# Reshaping a helical minibinder for a STAS domain

The starting design was a 63-residue minibinder that laid two helices against an anti-sigma-factor antagonist (STAS) domain protein from Bacillota. All structures and binding outcomes here were computed, not measured.

Target sequence: MSSRVPILKVDDYWVVAIEETLHDQSVIQFKEELLHNITGVAGKGLVIDISALEVVDSFVTRVLIEISRLAELLGLPFVLTGIKPAVAITLTEMGLDLRGMATALNLQKGLDKLKNLARMEQR

Starting binder sequence: SRRKTRRELLEERARRLSGQISLGESLYELVAEMGDFDEIAARIQEKIDEYKEQYAAVLRQLA

The predicted pose of the binder on its target:
């Protein structure tokens, strides 16, 4: 098993780019690694980029629900980036309640938003 | 563990609808900012309006 979704930590921010190449055990392993990292190691925020996705599937939806729930419980800022228009309407129509998740146009703007959200929590 | 009251169920539904509206509005603004996707933005707004109608109905039941 070679490639996976990389989970990086940059200056205390978790950075993840989701691609549609995951199947079976890779999907399960990725989800478990991400949840373990955000619950076990202190961080200032999480950005997930989905610009590689033309459509969303049950994996992405499940990850977003689980992460949003944990982010809310932990007070961890969480931003989703790279949302294409077709994905935006799909997420809206699915009726998701993703409190604790913000959105931004791209990865850089997502990181900027995480930094702003982290500063607001310090006062 | 404890069985929820009708009021608690309505309040949970209101909170869920509020979250759905908030997400929809964020996605609407994102798509509108991209430009050239007016049809998709309109579909998002239509769904937001449906959630708002449901939310108003729940609030009337809580009154």

On binder helix 1, L23, L27, L30 and M34 covered a nonpolar target surface that included I83, P85, A88, L96, L98 and L105, while Q20 hydrogen-bonded to the backbone of target G95. The binder's loop residue F37 rested on target P85. From helix 2, I40, R43, I44 and K47 lined the target between P85 and E93. Binder R43 formed a salt bridge with target E93, and binder Y51 hydrogen-bonded to the target backbone at T92 and G95.

## Helix 1 and its neighbours

For S26H, the predicted outcome was a large loss of affinity. Binder S26 had only grazed target T103, and the histidine candidate could not be placed reliably on the target. There may be little room here for a ring.

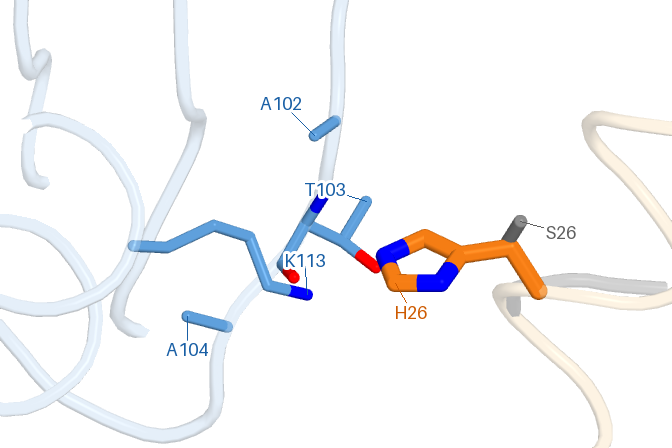
S26H overlaid on the parent's pose near target T103 and A104, with the old side chain gray, the new one orange and target residues blue. These views use one predicted model apiece and draw its polar contacts as dashes; some don't hold up in repeat predictions, and the text doesn't count them.

With S22A/L23F, predicted binding was essentially unaffected. Position 22 made no lasting contact in either form. F23 kept leucine's contacts with target L96 and L98 and also reached M101 and T103, but the wider contact brought no clear advantage, and the parent sequence stayed.

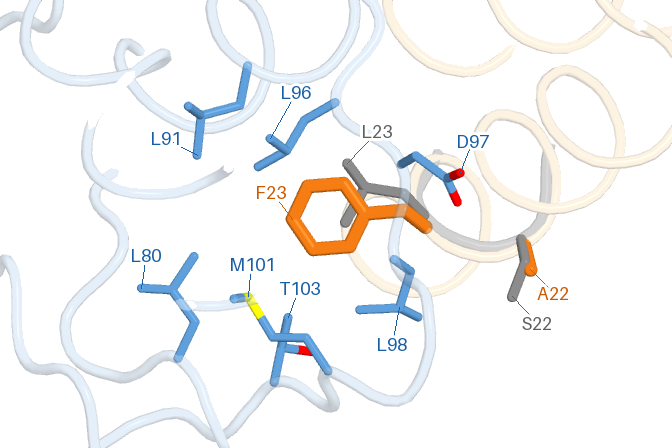
S22A/L23F with target L96, L98, M101 and T103.

Against the parent sequence, R15E/L27T lost heavily on predicted affinity, and no dependable pose emerged. Glutamate removed a positive charge near target R99, which looks helpful, but threonine put a short, polar group where leucine had covered target I83 and A88. Lost nonpolar packing is a plausible cause, though neither substitution was tested alone.

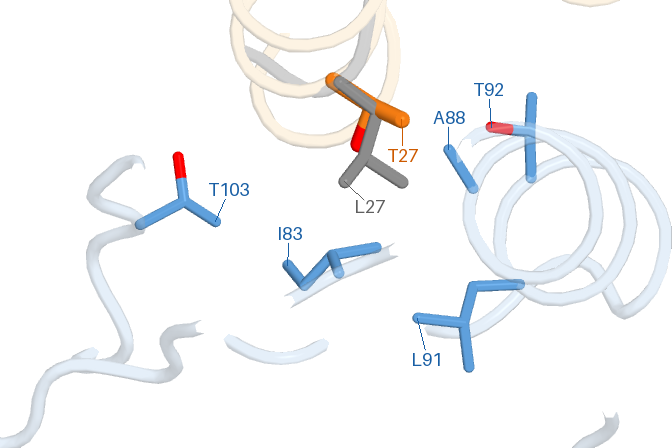
L27T overlaid on the parent's pose beside target I83 and A88.

For G19I/G24K/K47R, the prediction was a steep drop in affinity, with no trustworthy placement. Binder G19 had skimmed target L96, D97 and R99, G24 had skimmed T92, and K47 had lain against T92 and E93. Large side chains in place of glycines may have held the helix away, although K47R could have contributed.

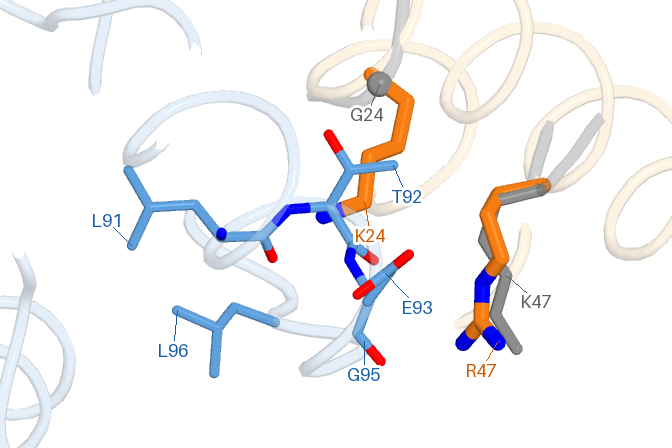
G24K and K47R overlaid on the parent's pose near target T92 and E93.

With R16S/L23F/I40V, predicted binding improved, and this candidate became the parent sequence. F23 lay against target L96, M101 and T103, V40 kept isoleucine's contacts with P85 and I89, and S16 only brushed D97. Elsewhere, binder Q20, L27 and E33 gained packing against target D97, T92 and L105, respectively. Since L23F had earlier been part of a tie, the credit belongs to the combination.

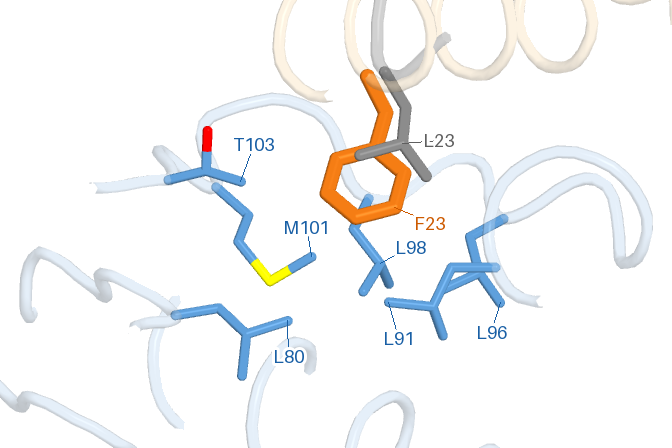
L23F among target L96, M101 and T103.

## The nonpolar face and its rim

Against the new parent sequence, E33D lost on predicted affinity. Binder E33 had leaned on target L105 and formed a salt bridge with K109, whereas aspartate held neither contact. The charge was the same, so the side chain, one carbon shorter, probably lacked the reach.

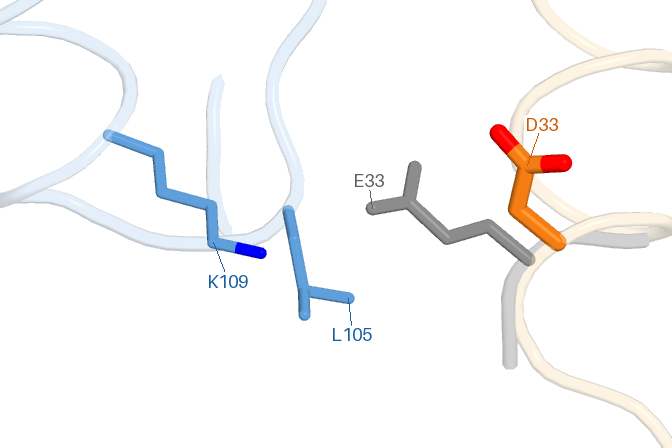
E33D beside target L105 and K109.

For L27Y, the computed outcome was a large loss of affinity. Leucine had nestled among target I83, A88, L91 and T92, and the tyrosine candidate had no reliable pose. This site probably cannot accommodate a large ring tipped with a hydroxyl.

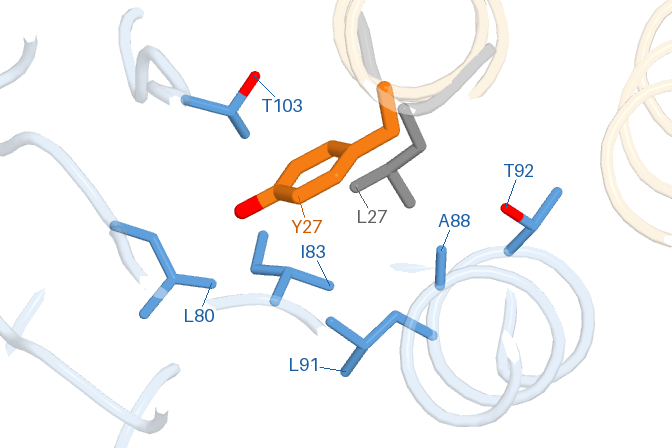
L27Y overlaid on the parent's pose among target I83, A88, L91 and T92.

With M34W, modelled binding suffered badly. Methionine had fitted against target P85 and L105, while tryptophan left the binder's placement uncertain. A flexible chain can presumably follow this surface in a way that a rigid double ring cannot.

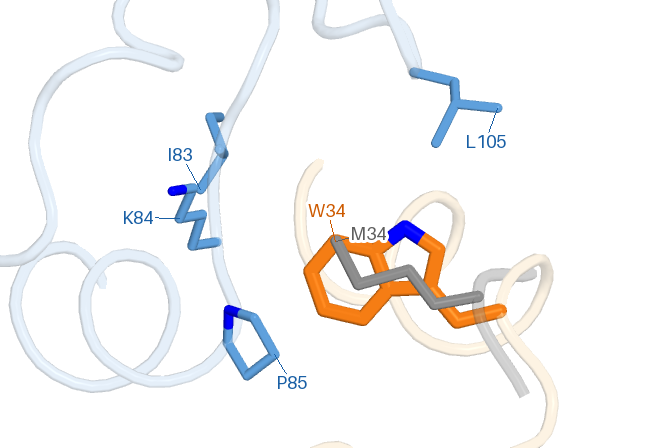
M34W near target P85 and L105.

Compared with the parent sequence, F23I lost on predicted affinity. Isoleucine touched target L98 and M101 but gave up L96 and T103, and binder Q20 slipped off target D97. The shorter, branched side chain apparently spanned this patch less well than the ring.

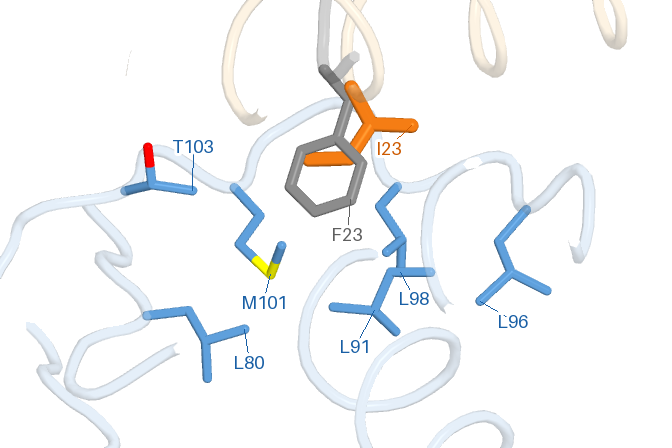
F23I with target L96, L98, M101 and T103.

## The loop and the flanking helices

For G24A/F37Y, the predicted outcome was a gain of affinity, and both substitutions entered the parent sequence. A24 still only grazed target T92, Y37 still rested on P85, and binder K47 lost its packing on target E93, so the contacts do not explain the gain. Alanine may have steadied the helix, but its effect was not isolated.

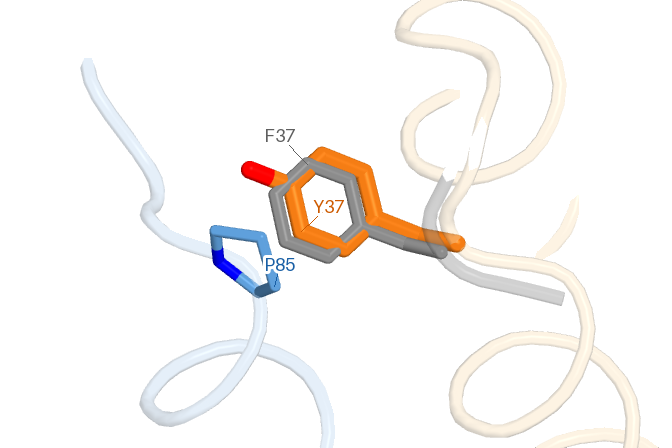
F37Y beside target P85.

With Q20H/A24Q/S26A, predicted binding suffered greatly. H20 lost the backbone hydrogen bond to target G95, Q24 gained a hydrogen bond to T92, and A26, like serine, hardly met T103. Binder F23 also let go of target L96, and binder L27 of target L91 and T92. The new polar contact seemingly could not repay the disruption around it.

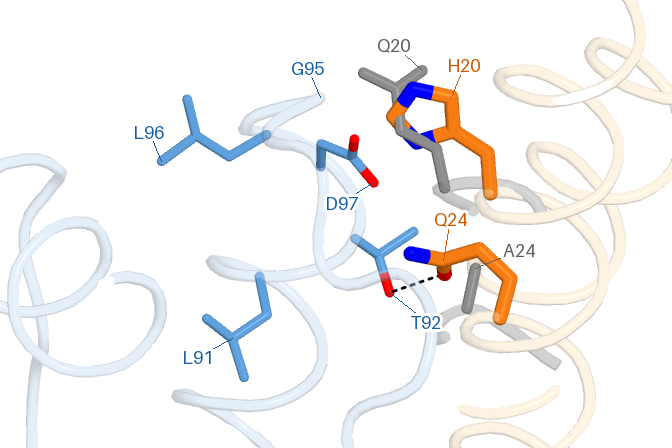
Q20H and A24Q near target T92, G95 and D97.

Against the parent sequence, S26K/Y37R/L59M lost by a wide margin on predicted affinity. K26 hydrogen-bonded to the backbone of target M101, R37 stayed on P85, and position 59 remained without a stable contact. Binder L27, however, came away from target I83 and A88, again suggesting that central packing mattered more than an added hydrogen bond.

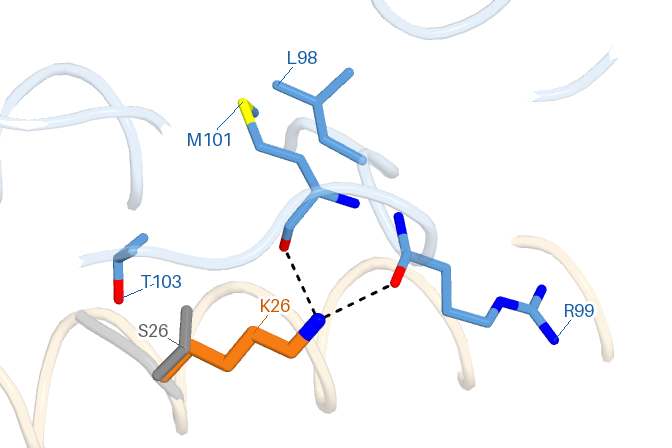
S26K near target M101 and T103.

For Y37E/V40I, the prediction was little change in affinity, and the parent sequence was kept. Glutamate lay against target P85 as tyrosine had, while I40 retained P85 but no longer met I89. An aromatic ring in the loop therefore seemed dispensable, at least in this pairing.

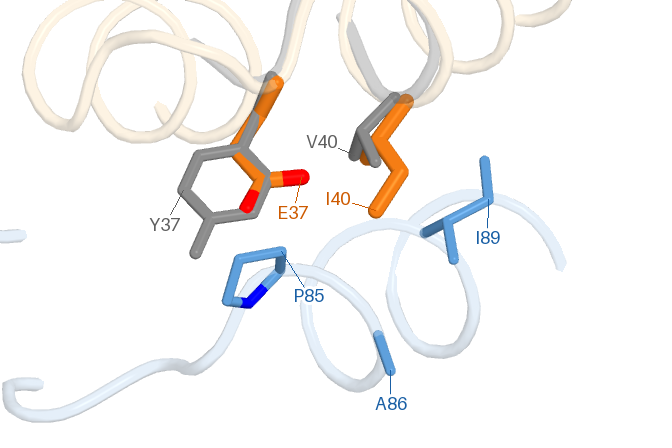
Y37E/V40I with target P85 and I89.

With E33I/I44M, computed binding was about the same, and neither substitution was carried forward. I33 gave up the salt bridge to target K109 and scarcely reached L105, while M44 kept A88 and I89 but lost T92. Binder L27 also left target T92. New packing by binder K47 on target E93, and by binder Y51 on target G95, may have compensated.

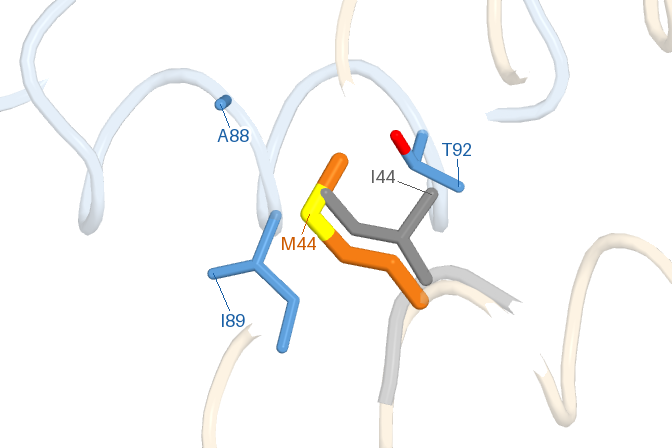
I44M beside target A88, I89 and T92.

## The target loop around G95

Set against the parent sequence, Q20L lost on predicted affinity. Leucine touched target G95 and L96, but its side chain could not replace glutamine's hydrogen bond to the G95 backbone. Binder Y51 lost its own bond to that glycine, and binder F23 left target L96. A new backbone hydrogen bond between binder R15 and target R99 apparently did not make up the difference.

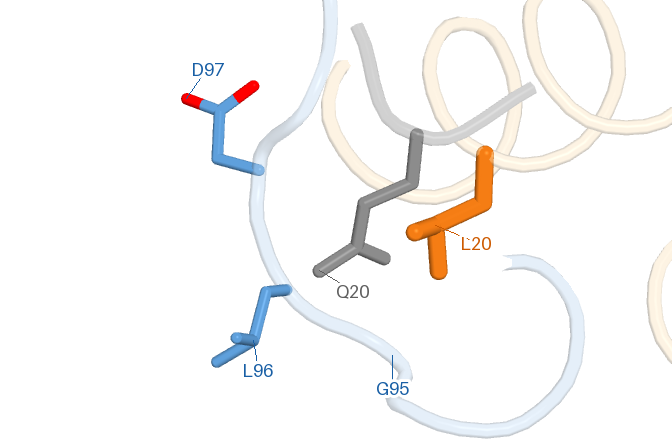
Q20L beside target G95, L96 and D97.

For G19L/Q20S/F23L, the predicted outcome was a large loss of affinity. L19 settled against target D97 and R99, which glycine had only skimmed, and S20 hydrogen-bonded to the backbone of G95 and L96. Yet L23 held only target L98, where phenylalanine in this parent had also reached L91, L96 and M101. That thinner packing may have contributed, as may the bulk at position 19.

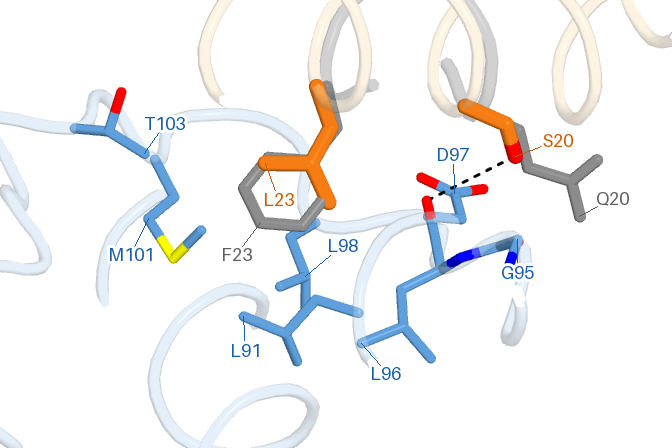
Q20S and F23L with target G95, L96, L98 and M101.

With Q20R, predicted binding improved, and the substitution was kept. Arginine preserved both the packing and the backbone hydrogen bond at target G95, while glutamine's contact with D97 disappeared. These contacts do not account for the gain. Longer-range attraction to the acidic D97 is conceivable, but no salt bridge appeared.

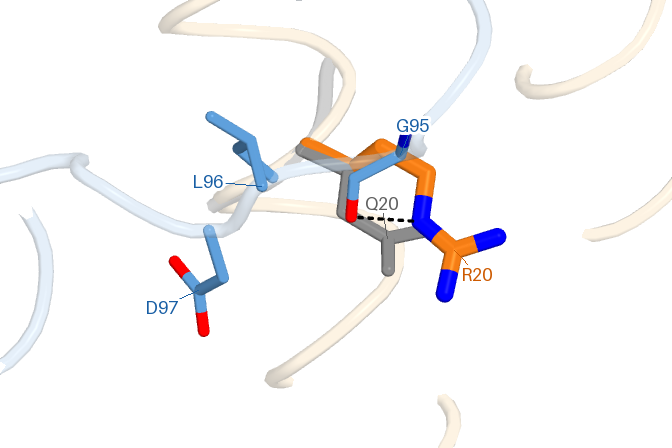
Q20R beside target G95, L96 and D97.

## The interface as a whole

The best design carried R16S/Q20R/L23F/G24A/F37Y/I40V. It was predicted to bind far better than the starting design, and its interface was modelled with confidence.

Final binder sequence: SRRKTRRELLEERARSLSGRISFAESLYELVAEMGDYDEVAARIQEKIDEYKEQYAAVLRQLA

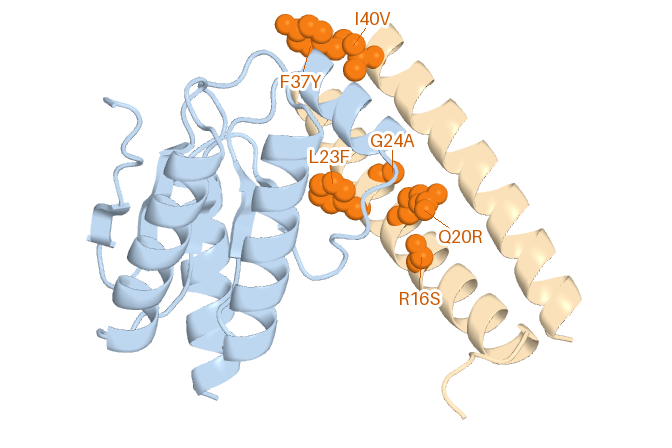
The final complex, with the target pale blue, the binder pale orange and side chains that differ from the start as orange spheres.

The predictions favor a binder with a closely fitted nonpolar face: phenylalanine at 23 over target L96 and L98, leucine at 27 among I83, A88, L91 and T92, and methionine at 34 against P85 and L105. Binder position 20 is best served by a hydrogen-bond donor that reaches the backbone of target G95, with arginine the best tried. Glutamate at 33 reaches target K109, though that salt bridge appeared replaceable. Binder positions 37, 40 and 44 accepted some variety while keeping contact with the target's P85 to I89 stretch. L30, R43 and Y51 on the binder supplied packing, a salt bridge and backbone hydrogen bonds, respectively, but were never varied.

The predictions argue against large rings at binder positions 26, 27 and 34, aspartate at 33, isoleucine at 23 and leucine at 20. Less certainly, because the evidence came from combined substitutions, they favor small residues at 19 and 24 and discourage new hydrogen bonds that come at the expense of packing by F23 and L27.